Engineer: The target is [ribosomal protein bS18]-alanine N-acetyltransferase from unclassified candidate division Zixibacteria, possibly just one domain of it.

Target sequence: MNGLKIRPMHESDLAEIVQIEKETYSDPWSERMFLEHLNSPSSLDLVLEREGVIGFACTTVITGYMLAIDNFTIRKEERRKRWGASFLSRLIDAGRELKVTNFTLEVRESNLPAIRLYEKFRFKVCGRRKGYYHSPEEDALIMTREE

Starting minibinder: MYEKFLELFREYFFGGDFGSTEDEKEHMEEIKEVMQEILKDSGLTLAELKFLLQLLEVFVEKPERHPRAEEFEKEIKELKKVIKDLEKKIKKLE

The two are predicted to dock like this:
Amino acid sequence: MNGLKIRPMHESDLAEIVQIEKETYSDPWSERMFLEHLNSPSSLDLVLEREGVIGFACTTVITGYMLAIDNFTIRKEERRKRWGASFLSRLIDAGRELKVTNFTLEVRESNLPAIRLYEKFRFKVCGRRKGYYHSPEEDALIMTREE
Amino acid sequence: MYEKFLELFREYFFGGDFGSTEDEKEHMEEIKEVMQEILKDSGLTLAELKFLLQLLEVFVEKPERHPRAEEFEKEIKELKKVIKDLEKKIKKLE
Repeated sequence: MNGLKIRPMHESDLAEIVQIEKETYSDPWSERMFLEHLNSPSSLDLVLEREGVIGFACTTVITGYMLAIDNFTIRKEERRKRWGASFLSRLIDAGRELKVTNFTLEVRESNLPAIRLYEKFRFKVCGRRKGYYHSPEEDALIMTREE
Repeated sequence: MYEKFLELFREYFFGGDFGSTEDEKEHMEEIKEVMQEILKDSGLTLAELKFLLQLLEVFVEKPERHPRAEEFEKEIKELKKVIKDLEKKIKKLE
């Protein structure tokens, strides 16, 4: 009945996550990068699940201070269905429960759908990192939400 | 130096507009220099030192950027040592 679930990421998810990552980005994270992030004591890594993994988020949290969204990904074929907004809403709620005062992320300046989504959740463009992304090279916008 | 570090960190992560990669590198070097001064003569509490370690470790947890781990690897190791030594001193007083 409720098909949609948000749960902690586990090492057993990584094969599926790496596949989604490679299908989504021209410069994907490696399995090693996901594993290292998952094992970090500061990580809050979540999976969005509906009969299998359909999205994931890798975040870094300093309780009472910040949540950085390091990777936020929805399966390409699932993007038209507001799952991104639901998932982002739960990340924001989790950060609030941990008393963070700031959320931050980087996004390709050409990724207008992602930017529009983040703007709906009160993220604002606050900076730029030149040449941050590769394959192709592109600037990142820094987007921040203050509480 | 503690407040200076926090100011530089906030500028980098929450609203930096660095006109070039060279400007970004200069900012990172300033963060490193401030951290090195803190390590020489910290005067900081255990809680403050642990918070600084958390902030420095954020740099190494962003694999989408070119690696920053080598940039702060020395400072992180030194800070961990300072924290461990201070924890030992506190335990002896207990």

Analyst: Every structure and effect on binding here comes from computation rather than experiment.

Engineer: What does T21V/L55E do? The binder's T21 rests against the target's K130, and its L55 against the target's Y65.

Analyst: This mutant is predicted to bind much more weakly, with no reliable placement on the target. A charged glutamate probably suits the aromatic ring less well than leucine, though T21V may contribute.

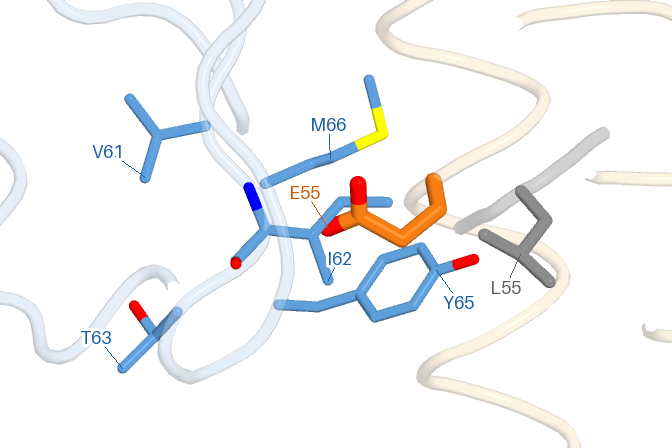
L55E overlaid on the earlier pose near target I62 and Y65, with the old side chain gray, the new one orange and target residues blue. Here and below, any dashes link polar atoms that lie close in one sampled model; the description keeps to bonds found in a majority of the models.

Engineer: And G16Q/R65W? G16 makes a backbone-to-backbone hydrogen bond with target R128, and binder R65 lies against target Y132.

Analyst: Binding is predicted to be weaker. W65 still meets Y132, but Q16 loses the hydrogen bond and only grazes target C126, G127, R128 and I142. The loop may need glycine's flexibility to make that bond.

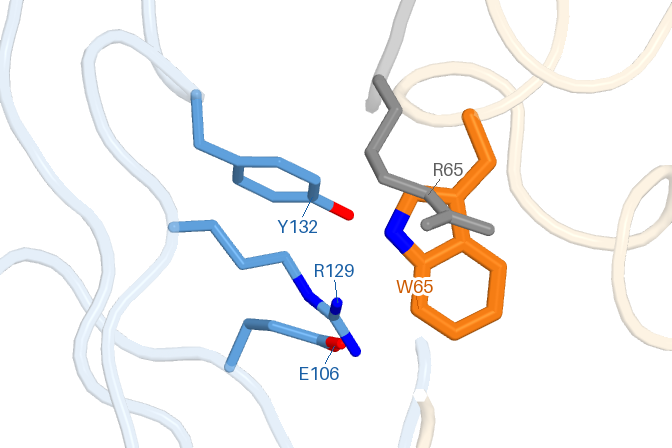
R65W with target E106, R129 and Y132.

Engineer: What about F14Y/T21I? F14 nestles among target Y65, M66, N102, T104 and T144, with a backbone hydrogen bond to T144, while T21 touches target K130.

Analyst: The prediction is far weaker binding, without a dependable pose. The snug site around F14 may not accommodate a hydroxyl, but T21I could also be responsible.

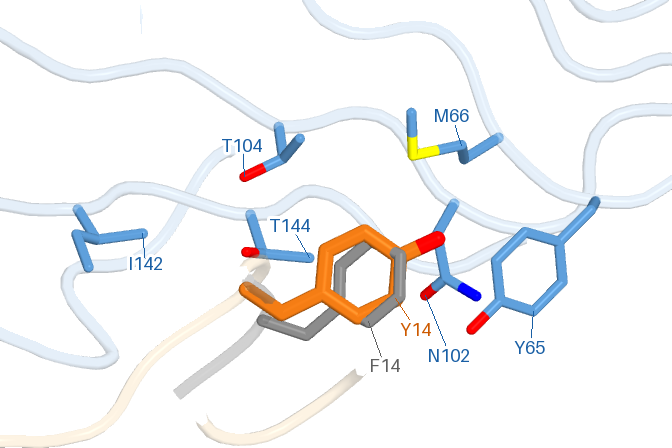
F14Y among target Y65, M66, N102, T104, I142 and T144.

Engineer: How does F13W/G16L fare? Both old residues hydrogen-bond through their backbones, F13 to target T104 and G16 to target R128.

Analyst: It is expected to bind much more weakly, and its position is uncertain. Both swaps add bulk where the binder's backbone comes close to the target, which could push the chains apart.

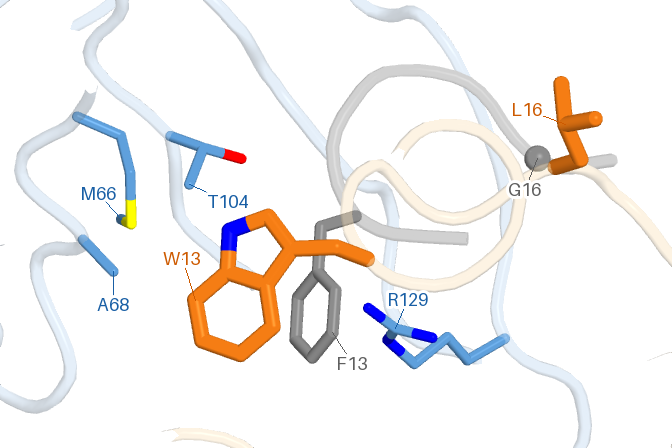
F13W/G16L with target M66, A68, T104 and R129.

Engineer: Take D17E/Q54M. D17 brushes target R128, and Q54 sits against target I62.

Analyst: Predicted binding weakens sharply, and no convincing complex forms. The original contacts don't explain this, since glutamate keeps the charge and methionine should suit isoleucine.

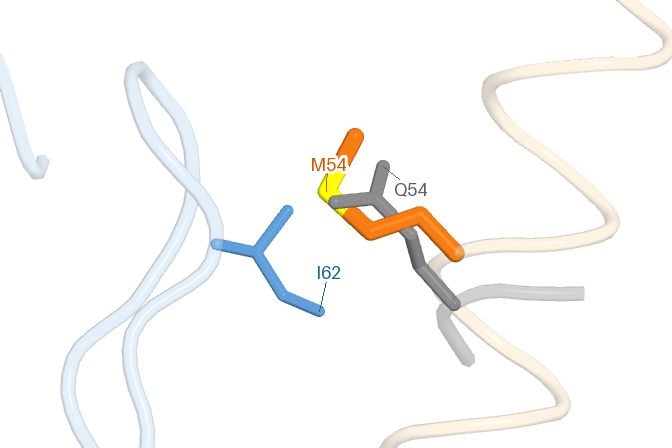
Q54M beside target I62.

Engineer: What happens with F18S/L55V? F18 lightly touches target R128 and K130, and L55 leans on target Y65.

Analyst: The mutant is predicted to bind far more weakly, with no settled pose. Both swaps remove hydrophobic surface, and valine is also less comfortable in a helix, so either could matter.

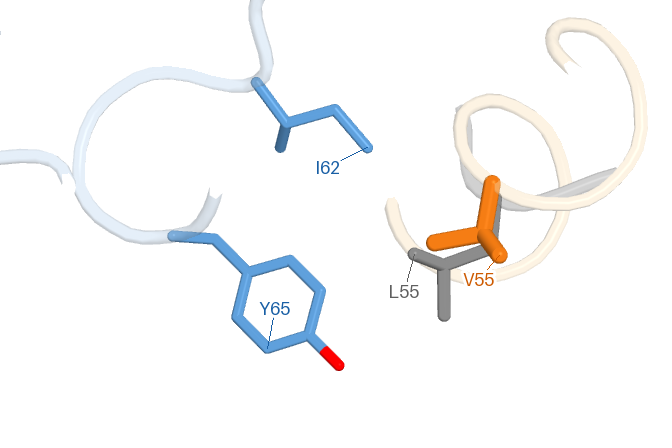
L55V overlaid on the earlier pose near target I62 and Y65.

Engineer: And F51M/L55Y? F51 covers target I62 and Y65, and L55 shares that tyrosine.

Analyst: This pair is predicted to bind more weakly. Y55 contacts both I62 and Y65, but M51 only skims target I62 and T63. Binder F9 shifts from Y65 to I62, and F13 and F14 lose their hold on target T104. D17 gains contact with target G127 and a hydrogen bond to R128's backbone, apparently too little to offset the rearrangement.

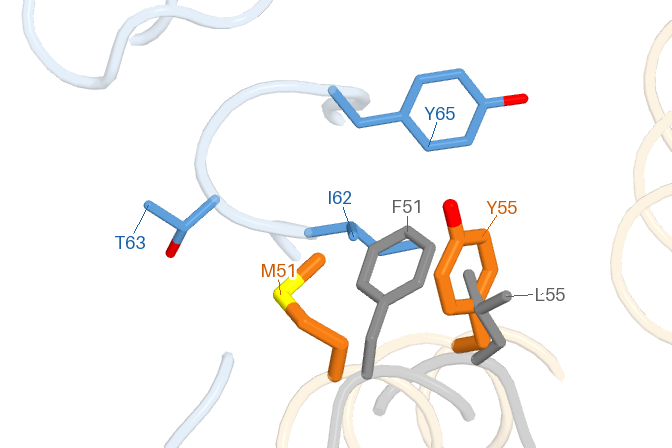
L55Y/F51M with target I62, T63 and Y65.

Engineer: What of R10Y/T21E? R10 just reaches target Y65, and T21 adjoins target K130.

Analyst: Much weaker binding is predicted, with no trustworthy pose. Glutamate near lysine sounds favorable, so the contacts offer no clear explanation.

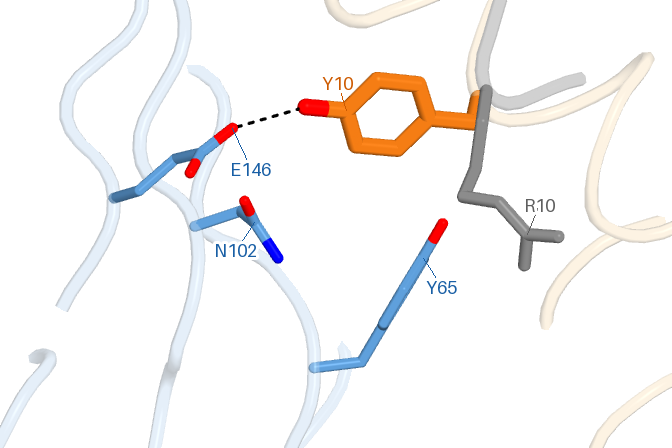
R10Y with target Y65, N102 and E146.

Engineer: How about R10F/R65M? R10 grazes target Y65, while binder R65 rests on target Y132.

Analyst: That mutant is expected to bind far more weakly and finds no clear placement. Each swap trades a positive charge for a hydrophobic group, and the lost polarity may matter at either site.

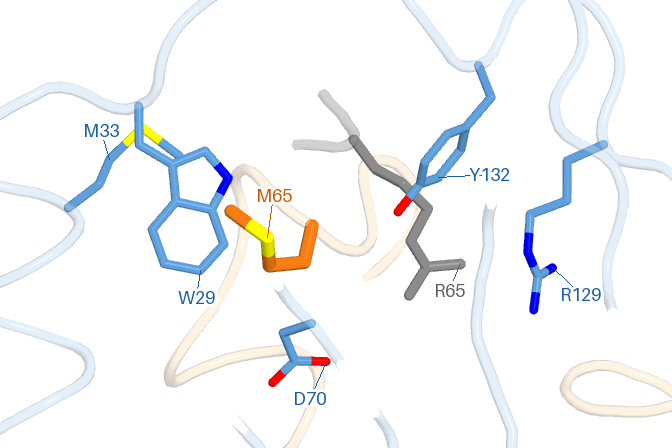
R65M with target W29, M33, D70, R129 and Y132.

Engineer: Consider L55F/R65F. Each old residue touches a target tyrosine, L55 at Y65 and R65 at Y132.

Analyst: Binding is predicted to be much weaker, and the pose is unresolved. Aromatic rings can stack, but perhaps these helix positions don't offer the necessary angle or room.

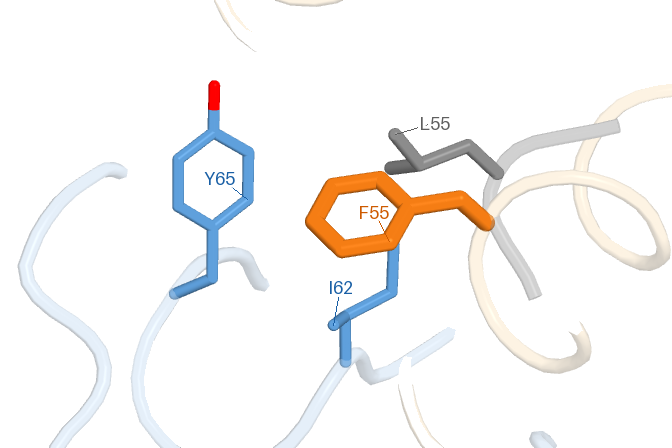
L55F beside target I62 and Y65.

Engineer: And F14W/F51I? F14 fills the site bordered by target Y65, M66, N102, T104 and T144, and F51 spans target I62 and Y65.

Analyst: The prediction is much weaker binding, with no credible pose. Like tyrosine, tryptophan may be too large at position 14, while isoleucine gives up the flat ring at 51. Their effects can't be separated.

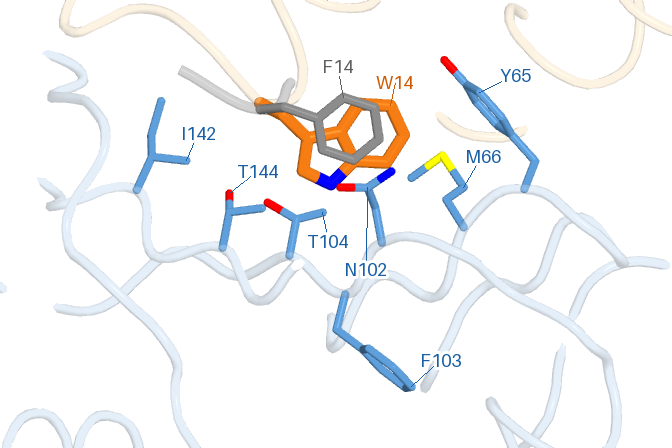
F14W overlaid on the earlier pose near target Y65, M66, N102, T104 and T144.

Engineer: What does D17N/L56Q do? D17 has only slight contact with target R128, and L56 has no lasting target contact.

Analyst: It is predicted to bind much more tightly and replaces the starting sequence as the best design so far. N17 hydrogen-bonds to R128's backbone, while Q56 stays off the interface. Binder F18 now pairs its backbone with R128 and rests on target R129, and F13 meets target M66. Binder F51 loses target I62, and P63 loses target W29 and M33.

Asparagine's amide can donate a hydrogen bond, unlike charged aspartate, and may help seat the loop. Neither swap appears alone, though, so L56Q could share the credit.

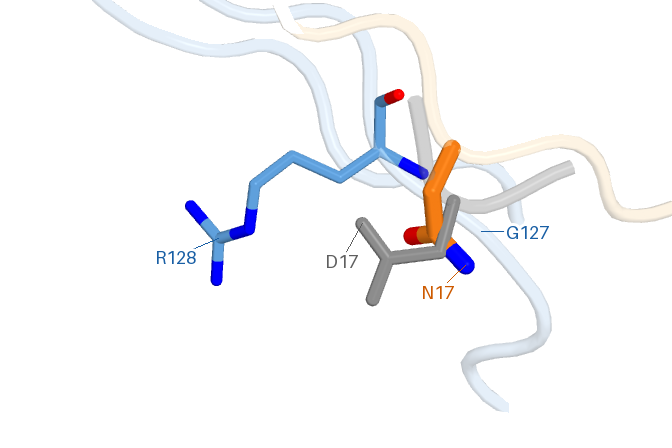
D17N with target G127 and R128.

Engineer: With those carried forward, what about Q36E/V82A? Neither old residue consistently touches the target.

Analyst: Relative to the best design so far, it is predicted to bind far more weakly, with no reliable pose. Contacts can't account for that, although the binder's own helices might be disturbed.

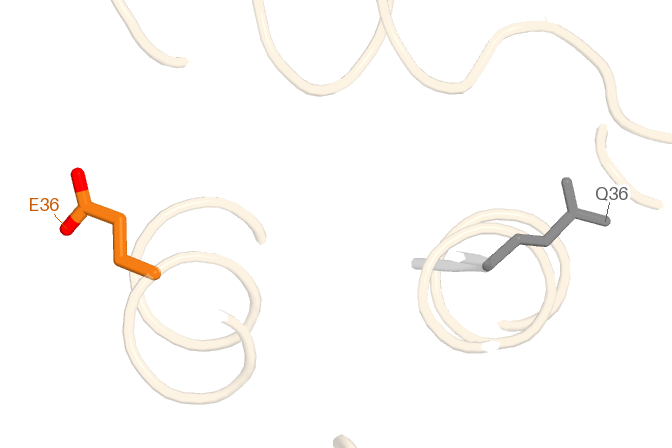
Q36E overlaid on the earlier pose, with no target residue near enough to draw.

Engineer: And S20G/Q54E? S20 skims target K130, and Q54 now only brushes target I62.

Analyst: Expected binding is much weaker, and the placement is doubtful. Glycine might loosen the loop, or a charge might sit poorly beside I62, but such faint contacts settle little.

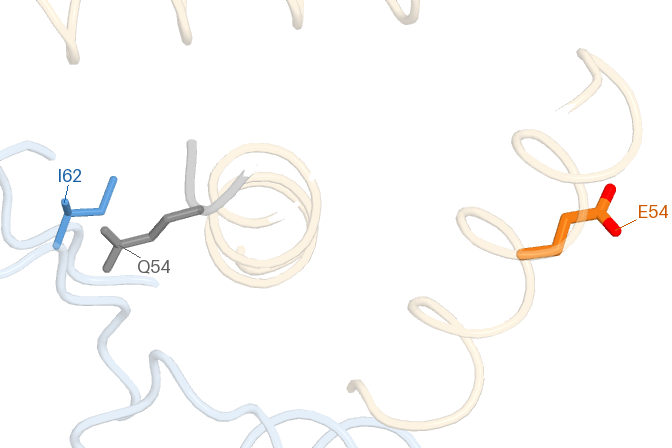
Q54E overlaid on the earlier pose beside target I62.

Engineer: How does E24P/L55F fare? E24 forms a salt bridge with target R129, and L55 lies on target Y65.

Analyst: It is predicted to bind much more weakly, with no well-defined complex. Proline removes the charge and may distort the second helix. L55F also featured in an earlier weakened mutant, so either swap is suspect.

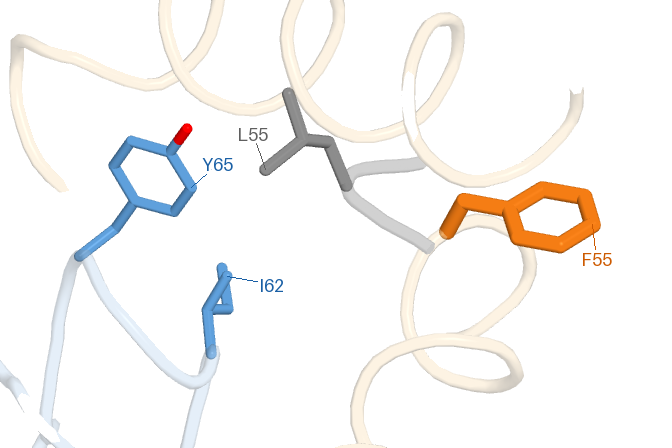
L55F near target I62 and Y65.

Engineer: What happens with G16E/F18Q? G16 pairs its backbone with target R128. F18 does so with R128 and K130, and its side also meets target R129.

Analyst: Far weaker binding is predicted, without a dependable pose. Even beside arginines, an acid may not make up for glycine's flexibility, and glutamine lacks F18's broad ring.

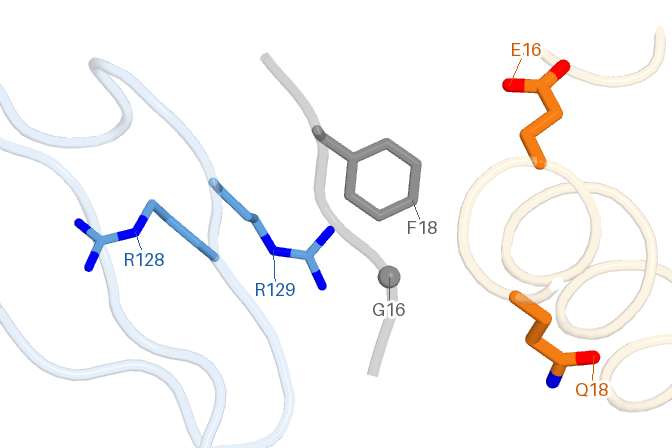
F18Q/G16E overlaid on the earlier pose near target R128 and R129.

Engineer: And F13H/E24Q? F13 contacts target M66 and hydrogen-bonds through its backbone to target T104, while E24 pairs with target R129.

Analyst: This mutant is predicted to bind much more weakly. H13 keeps the hydrogen bond but loses M66, and Q24 gives up the salt bridge, merely grazing target K130. Binder F14 loses its packing on target T144, and F18 on R129. Binder R68 gains target Y132 but loses its salt bridge to E137. Both the hydrophobic ring and the charge plausibly matter.

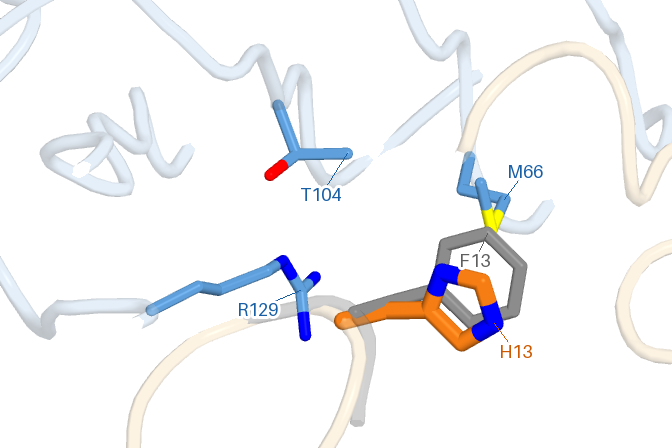
F13H with target M66, T104 and R129.

Engineer: What about P63M/D85K? Neither P63 nor D85 holds a steady target contact in the best design so far.

Analyst: The pair is predicted to bind more tightly and is kept. Neither new side chain steadily touches the target, but binder R68 gains a hydrogen bond to the backbone of target Y133. The effect seems indirect. Removing proline may let the end of the third helix adjust, though D85K could contribute.

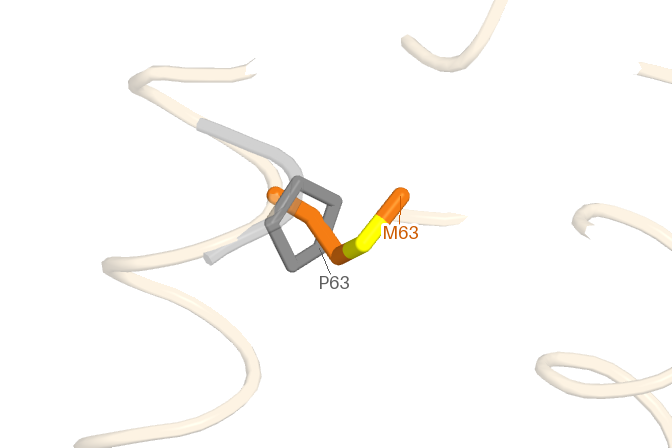
P63M, with no target residue near enough to draw.

Engineer: Which design comes out best overall?

Analyst: The one carrying D17N/L56Q/P63M/D85K. It has a confidently modelled interface and is predicted to bind much more tightly than the start.

Final sequence: MYEKFLELFREYFFGGNFGSTEDEKEHMEEIKEVMQEILKDSGLTLAELKFLLQLQEVFVEKMERHPRAEEFEKEIKELKKVIKKLEKKIKKLE

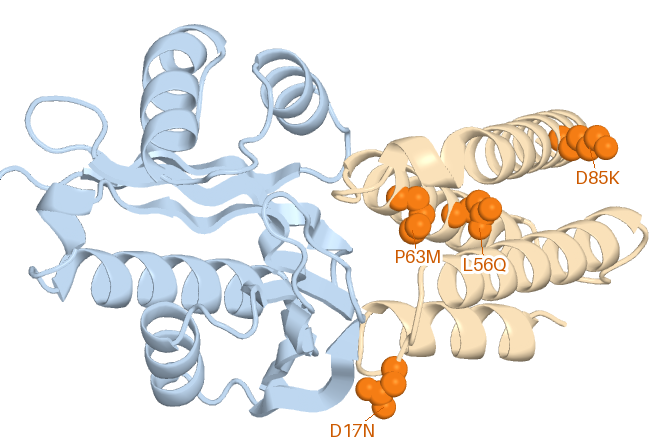
The final complex, with the target pale blue, the binder pale orange and changed side chains as orange spheres.

Engineer: So what does this target want from a binder?

Analyst: The predictions favor hydrophobic cover for target I62, Y65 and M66, supplied by binder F9, F13, F14, F51, L55 and V58. They also favor a loop that hydrogen-bonds along target R128 to K130, with glycine at 16, asparagine at 17 and phenylalanine at 18. Nearby, binder Y12 and an acidic residue at 24 suit target R129.

Positive side chains suit the target's acids, with binder K62 meeting D70 and E106, R65 meeting D70, and R68 meeting E137. Binder H66 and P67 cover target Y132.

The predictions argue against enlarging F13, F14 or G16, replacing F51 or L55, and removing the charges at 24 or 65. Because the swaps all come in pairs, these preferences remain inferences about each position.